Designing a nanobody against a cold shock protein

An arginine sits in a loop of this target, a CspA family cold shock protein from Sphingomonadaceae, and all three binding loops (CDRs) of the starting nanobody reach it. Beside that loop lie strands bearing exposed phenylalanines, a leucine and a histidine. Every structure and binding outcome here is a computed prediction, with no assay behind it.

The target, possibly one domain of a larger protein: MTDEGGASSESARGEPGEAVYAATVKWFDVTRGFGFLIADDPAIGDILIHFSVLQEHGRRSLPEGARVECVAVRRQRGLQAREIRSIDVTNAIEPAKRPNDRVDRLKLVETAGPFVTVTVKWFNRLKGYGFVVRDSDSADIFVHMETLRLGHVEDVEPGDPLRARIVEGDKGPLVVAVERVD

The starting nanobody: QVQLQESGGGLVQAGGSLRLSCTTSGLTSSILIMSWFRQAPGEEREFVGAIVWEGDLTDYADSVKGRFTISRDNAKNTFYLQMNSLKTEDTAVYYCAALARVPGSTTRYEDYWGQGTQVTVSS

Here is the predicted structure of the unmutated complex.
């Protein structure tokens, strides 16, 4: 019958309930020791990965955009990786160079305007940055992943509204703080 | 939504032990990771440890490894932090947190936080 996309019931050989998936690292939280992979077949969804399956590869984390082949098991709450068979970092992307470090951000926040409503234009988790726009003009305003993380709005999509404080930086306007619109 | 309630905090002498509980309710089927964090006055919130809801996979901050253990009782929807060999620097408000899938999404996740429970370790 029909095979499901990039991963299937075509087995990891001899392990019932497990299957092999080709996937790309979505993100990895190095603090808590877990992350998610995106399976090549969009119908499969995300695969939870814990750092313990990386230790045999001499790693505690994976960079966003790395390609992996993993054995995963379907549990009640989703797929979980049981074994990483291969890791290819050729297309992994280093986090974007931050325009500000922590010290520079604190200085910029002192000069930032009040919170205003912005809309997410796009955000690329592999590159670690994106852009938002203000209602008052169409200028793209740079936002770094760390700014989203510090504002507790880590899972954004195009069109999402946010509250943001903005400063004019050397390379154009820059978001220095965010919060959810509630 | 997911609701979290910590209990078991209190005053304890250095070298002693204390067990914290985190009871989960609401949309608990959406929870993927349970974590403990702590925050001392004037400091940033600090990771203590985490456990994958399904399975026995854990991780701990270096400062607590060997002294703190996370466990679960799925029948009670409760996670525990067993704290042994307590030190005065373990004094903090301890928070339970859950990473859960956003309702209606297979690719979006949110963190939910408890109110916190005070742990005070006296010398």
């Amino acid at each position: 019958m029909t095979d499901e996309g990039g991963a299937s019931s075509e087995s990891a050989r001899g392990e019932p309930g497990e299957a092999v998936y080709a996937a790309t690292v979505k993100w990895f939280d190095v603090t808590r020791g877990f992350g998610f992979l995106i399976a090549d077949d969009p119908a499969i969804g995300d695969i939870l990965i814990h750092f313990s399956v990386l230790q045999e590869h001499g790693r505690r984390s994976l960079p966003e955009g790395a390609r992996v082949e993993c054995v995963a098991v379907r549990r009640q709450r989703g797929l979980q990786a049981r074994e990483i068979r291969s890791i290819d970092v050729t297309n992994a992307i280093e986090p974007a160079k931050r325009p500000n470090d922590r010290v520079d951000r604190l200085k910029l926040v002192e000069t930032a305007g009040p919170f205003v409503t912005v809309t997410v234009k796009w955000f690329n988790r592999l590159k670690g940055y994106g852009f938002v726009v203000r209602d008052s003009d169409s200028a793209d305003i740079f936002v770094h992943m760390e700014t989203l993380r510090l504002g507790h709005v880590e899972d954004v999509e195009p069109g999402d509204p946010l509250r943001a404080r903005i400063v004019e930086g050397d390379k154009g306007p820059l978001v220095v703080a965010v919060e959810r619109v509630d | 939504q997911v609701q979290l309630q910590e209990s078991g905090g209190g005053l304890v002498q250095a070298g002693g032990s204390l067990r914290l509980s985190c009871t989960t309710s609401g949309l608990t089927s959406s929870i993927l990771i349970m974590s403990w964090f702590r925050q001392a006055p004037g400091e940033e919130r600090e990771f203590v440890g985490a456990i994958v809801w399904e399975g026995d996979l854990t991780d701990y901050a270096d400062s607590v490894k060997g002294r703190f253990t996370i466990s679960r009782d799925n029948a009670k929807n409760t996670f525990y932090l067993q704290m042994n060999s307590l030190k005065t620097e373990d004094t903090a408000v301890y928070y339970c947190a859950a990473l859960a899938r956003v309702p209606g999404s297979t690719t979006r996740y949110e963190d939910y936080w408890g109110q916190g429970t005070q742990v005070t370790v006296s010398s």

Residues are numbered sequentially along each chain, without an antibody numbering scheme. The arginine is the target's R77. Each candidate is made from the best design so far, called the template, and compared with it.

1. The mutation is R to N at position 108, in CDR3, where the arginine forms salt bridges with the target's D155 and E157. It likely favors complex formation, and the candidate becomes the template. N108 has no lasting contact with the target, and the nanobody shifts its pose. Those acidic residues lie outside the main site, so letting go of them may allow the rest of the interface to settle better.

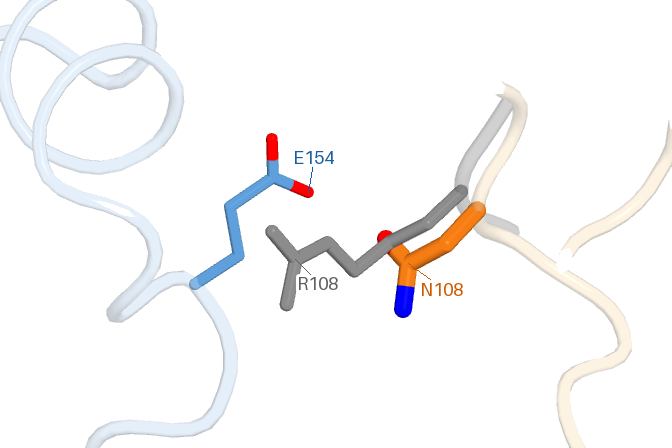
R to N at position 108 near the target's E154, with the old binder overlaid on the new pose and, as in all close-ups, the old side chain gray, the new one orange and target residues blue. Each close-up shows one of several predicted models, with close polar atoms joined by dashes; only those that persist from model to model count as bonds in the text.

2. Two mutations come together: I to V at position 33 in CDR1, and E to D at position 54 in CDR2. I33 rests against the target's F34 and L48. E54 lies along the target's R75, Q76 and R77, hydrogen bonding to the backbone of Q76 and R77 and, through its own backbone, to Q80. The pair improves predicted binding, and both are carried forward. V33 keeps F34 but loses L48, while D54 keeps the glutamate's contacts. The binder's V52 now reaches L48, and its W53 reaches Q76. Shorter side chains may let CDR2 sit closer, though this candidate cannot divide the credit between them.

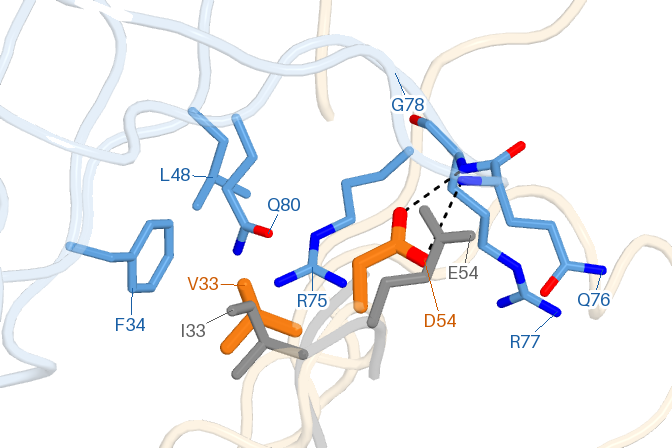
I to V at position 33 and E to D at position 54, with the target's F34, L48, R75 to G78 and Q80.

3. The mutation is V to T at position 52, where the CDR2 valine nestles against the target's L48 and H50. As long as it is included, the binder is expected to fall far short of the template, which stays as it is. No reliable binding pose emerges. Threonine has nearly the shape of valine but trades a methyl for a hydroxyl, which is probably costly to bury against a leucine.

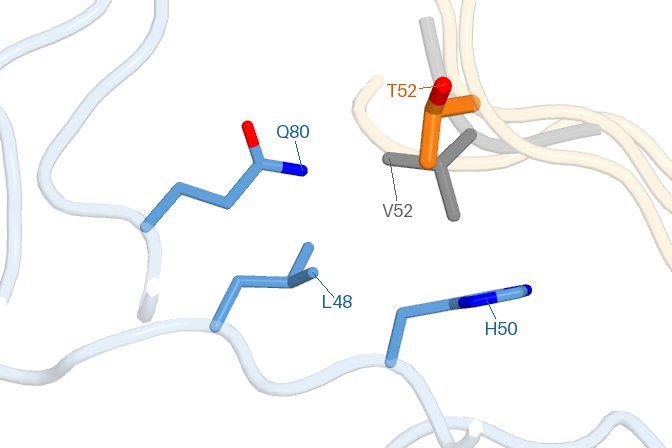
V to T at position 52, overlaid on the template's pose, with the target's L48, H50 and Q80.

4. This candidate combines T to D at position 28 in CDR1 with D to W at position 111 in CDR3. The backbone of T28 hydrogen bonds to the target's R77, and D111 forms a salt bridge with the target's R32. Together the mutations likely disfavor complex formation by a wide margin, and neither is kept. The complex cannot be modelled with confidence. Replacing a charge partner with a bulky ring could be responsible, as could disturbing CDR1 with a new charge, and the two effects cannot be separated.

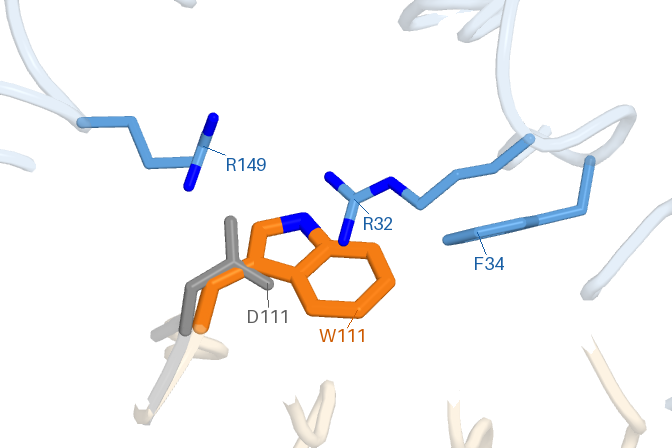
D to W at position 111, overlaid on the template's pose, with the target's R32, F34 and R149.

5. The mutation is D to E at position 54, where the aspartate lines the target's R75 to R77 loop and hydrogen bonds to its backbone. Restoring glutamate weakens predicted binding, so D54 stays. E54 makes the same contacts, but the neighboring W53 loses touch with the target's Q76. The extra methylene may hold CDR2 a little farther out. This suggests that the aspartate contributed to the gain in candidate 2, while the value of V33 alone remains unknown.

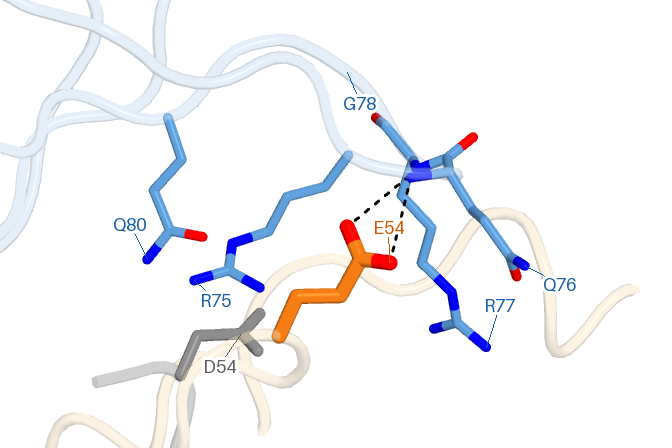
D to E at position 54, with the target's R75 to G78 and Q80.

6. The mutation is D to A at position 59, at the end of CDR2. The aspartate touches the target's F51 and forms a salt bridge with its R60. With this change included, the binder is predicted to outbind the template, and it takes over that role. A59 keeps the F51 contact and gives up the salt bridge. Elsewhere, the binder's A50 meets the target's R32, and the backbone of its T58 gains a hydrogen bond to H50. A small nonpolar group probably suits the phenyl ring better than a carboxylate does and lets this stretch draw closer.

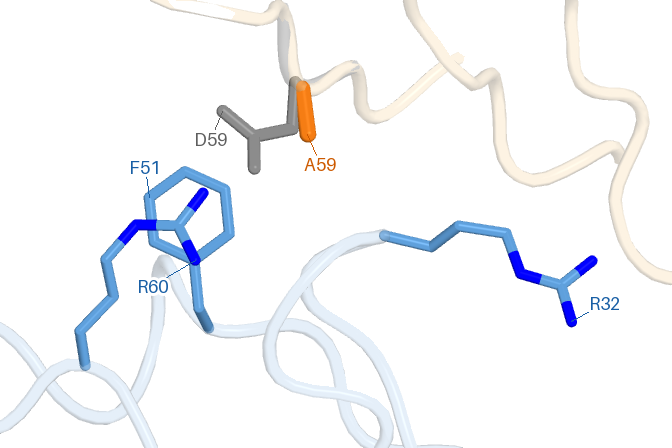
D to A at position 59, with the old binder overlaid on the new pose and the target's R32, F51 and R60.

7. The mutation is I to T at position 31, in CDR1, where the isoleucine hydrogen bonds to the target's R77 through its backbone. It likely disfavors complex formation strongly and is dropped. The threonine keeps that bond, so the contacts do not explain the loss. The isoleucine side chain may help hold CDR1 in shape.

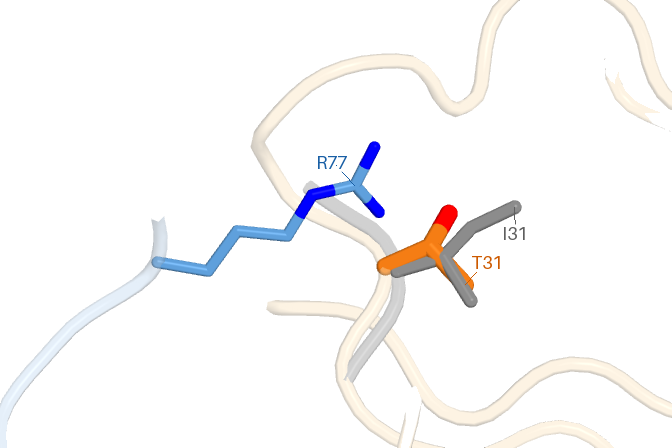
I to T at position 31, with the old binder overlaid on the new pose and the target's R77.

8. D to E at position 54 returns, now on the template carrying A59. The aspartate still runs along the target's R75 to R77 and bonds to that loop and to Q80. The mutation again weakens computed binding, and the template is unchanged. Glutamate reproduces the contacts, and this time none is lost elsewhere. The preference for aspartate therefore seems to go beyond the W53 contact, perhaps because a shorter side chain has less freedom to lose on binding.

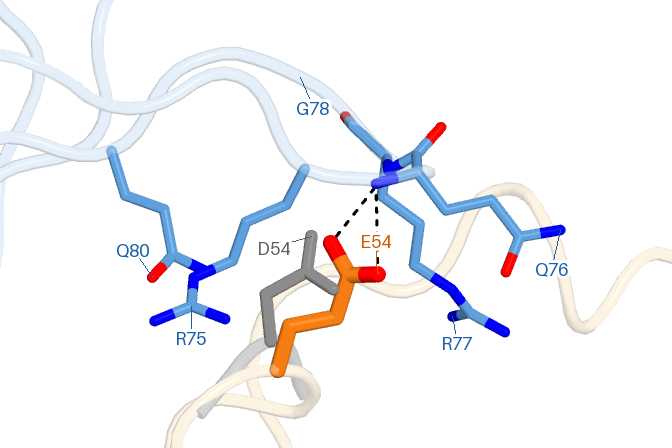
D to E at position 54 in the A59 template, with the target's R75 to G78 and Q80.

9. The mutation is A to V at position 50, where the CDR2 alanine lies against the target's R32. As long as the valine is present, the binder is expected to underperform the template badly, so alanine stays. V50 touches the target's F34 in place of R32, and the binder's L32 picks up a contact with R77. The branched side chain probably crowds a close-fitting spot, rearranging the interface at a cost the new contacts do not repay.

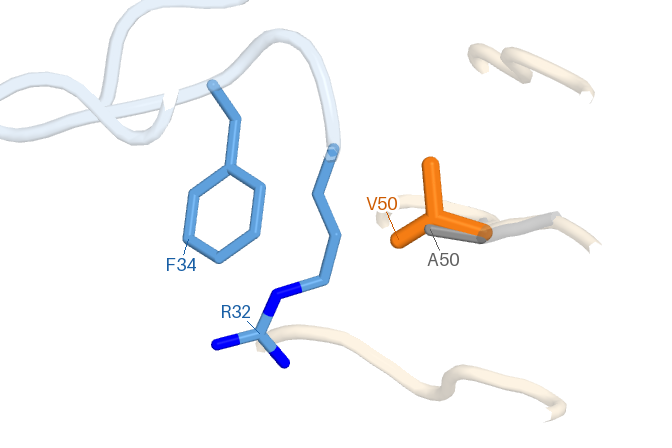
A to V at position 50, with the target's R32 and F34.

10. The mutation is G to F at position 55, a CDR2 glycine that only grazes the target's R75. It likely works heavily against complex formation and is not kept. The candidate finds no convincing pose. Glycine allows backbone angles that other residues resist, so phenylalanine may distort the turn that presents D54, or simply lack room.

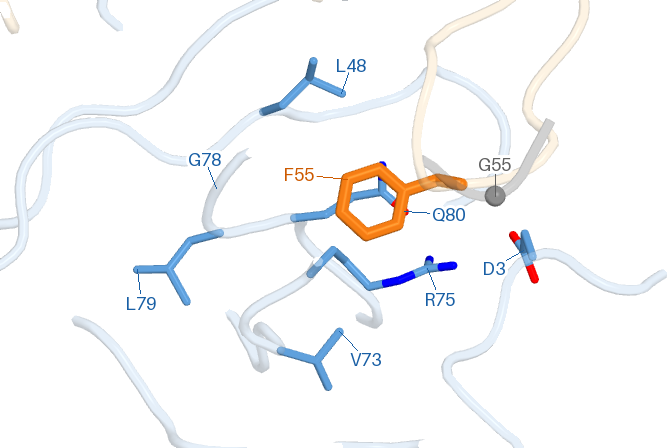
G to F at position 55, overlaid on the template's pose, with target residues including L48, V73, R75 and Q80.

11. The mutation is D to F at position 54, replacing the aspartate that bonds to the backbone of the target's Q76 and R77. It sharply weakens predicted binding, and D54 remains. No dependable pose is found. A phenyl ring cannot make the hydrogen bonds that aspartate and glutamate share, and it is much bulkier. Taken together, the variants suggest that this spot wants a carboxylate, preferably a short one.

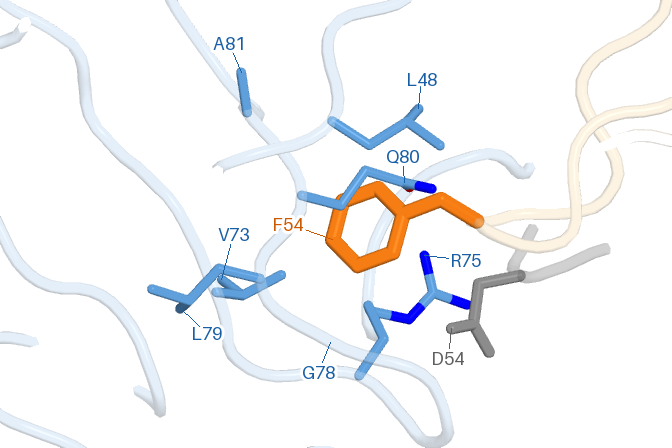
D to F at position 54, overlaid on the template's pose, with target residues including L48, R75, G78 and Q80.

12. The mutation is T to L at position 58, in CDR2, where the threonine's backbone hydrogen bonds to the target's H50. With leucine included, the binder is predicted to trail the template by a long way, so T58 stays. The H50 bond survives, but D54 loses both its packing and its hydrogen bond with the target's Q76, and the binder's R101 loses its bond to the R77 backbone. Threonine favors an extended strand, and replacing it may alter how CDR2 meets the target's loop.

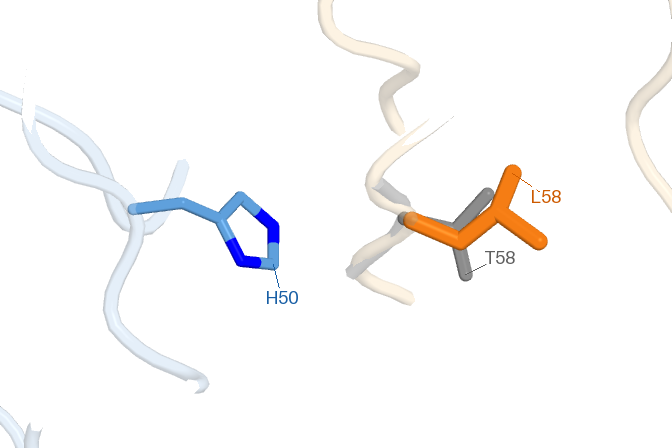
T to L at position 58, with the old binder overlaid on the new pose and the target's H50.

13. The mutation is L to G at position 32, removing the CDR1 side chain that leans on the target's F36. It likely disfavors complex formation severely and is discarded. The prediction settles on no trustworthy pose. Glycine would take away nonpolar cover from the aromatic ring and loosen the loop that also reaches the target's R77.

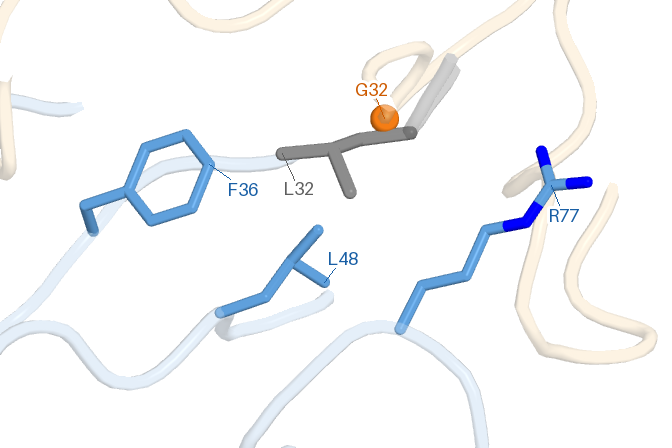
L to G at position 32, overlaid on the template's pose, with the target's F36, L48 and R77.

14. This candidate pairs D to E at position 54 with T to L at position 58. D54 holds the target's R75 to R77 loop, and the T58 backbone bonds to its H50. The pair weakens predicted binding, though less than L58 does alone, and neither mutation is kept. Both positions retain their contacts, including those with Q76. The binder's Y109 gains packing against the target's D46, while its A50 loses R32. The longer glutamate may reach the loop from a position that leucine has shifted, making up for part of the damage.

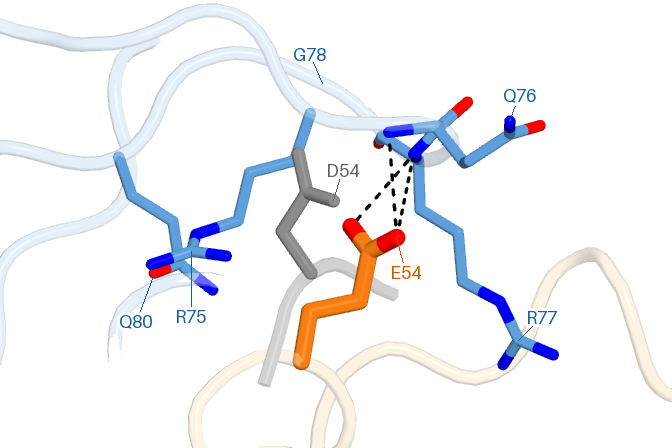
D to E at position 54 in the double mutant, with the target's R75 to G78 and Q80.

15. The mutation is W to D at position 53, where the CDR2 tryptophan lies against the target's Q76 and R77. As long as it is included, the binder is expected to do far worse than the template, which is retained. No pose is predicted with confidence. Although aspartate complements the charge of arginine, it probably cannot replace the broad surface of the indole ring.

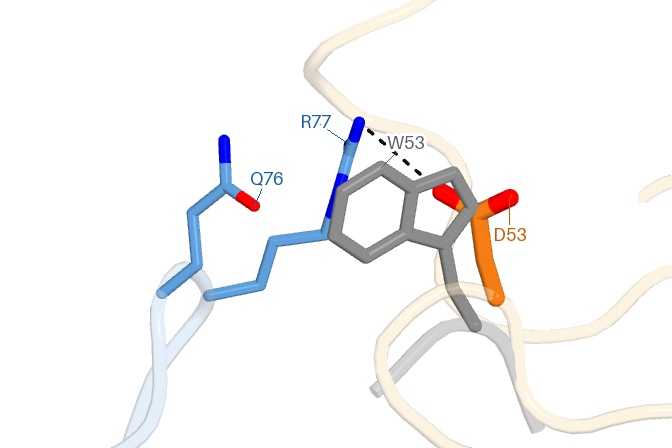
W to D at position 53, with the target's Q76 and R77.

The best design overall is candidate 6, which carries V33, D54, A59 and N108. It is predicted to bind far better than the starting nanobody, with a confidently modelled interface.

Its sequence: QVQLQESGGGLVQAGGSLRLSCTTSGLTSSILVMSWFRQAPGEEREFVGAIVWDGDLTAYADSVKGRFTISRDNAKNTFYLQMNSLKTEDTAVYYCAALARVPGSTTNYEDYWGQGTQVTVSS

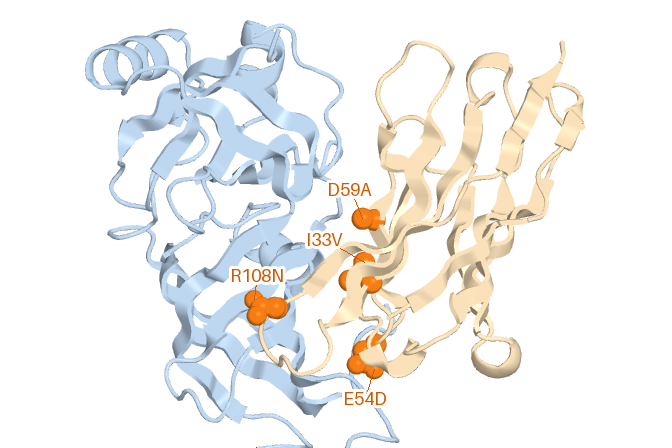
The final complex, with the target pale blue, the binder pale orange and the side chains that differ from the start as orange spheres.

The predictions favor a binder that closely surrounds the target's R75 to R77 loop. CDR2 supplies a broad aromatic side chain at 53, a short carboxylate at 54 and a glycine at 55. The backbones of binder residues 28, 29 and 31 hydrogen bond to R77, as does R101 to the R77 backbone. Isoleucine at 31 and threonine at 58 are worth keeping, even though their bonds to the target come from the backbone.

On the target's strands, the predictions favor nonpolar cover: the binder's L32, L99 and Y109 on F36, V33 and L99 on F34, V52 on L48, and L57 on H50. Alanine suits position 50, facing the target's R32, and position 59, facing F51. The framework's F37 and F47 also meet R32, and D111 pairs with its charge, though none of these is tested alone.

The changes to avoid are a polar group at 52, added bulk at 50, 54 or 55, and loss of the large side chains at 32 and 53. Salt bridges need judging case by case, since predicted binding improves when those from positions 59 and 108 are given up.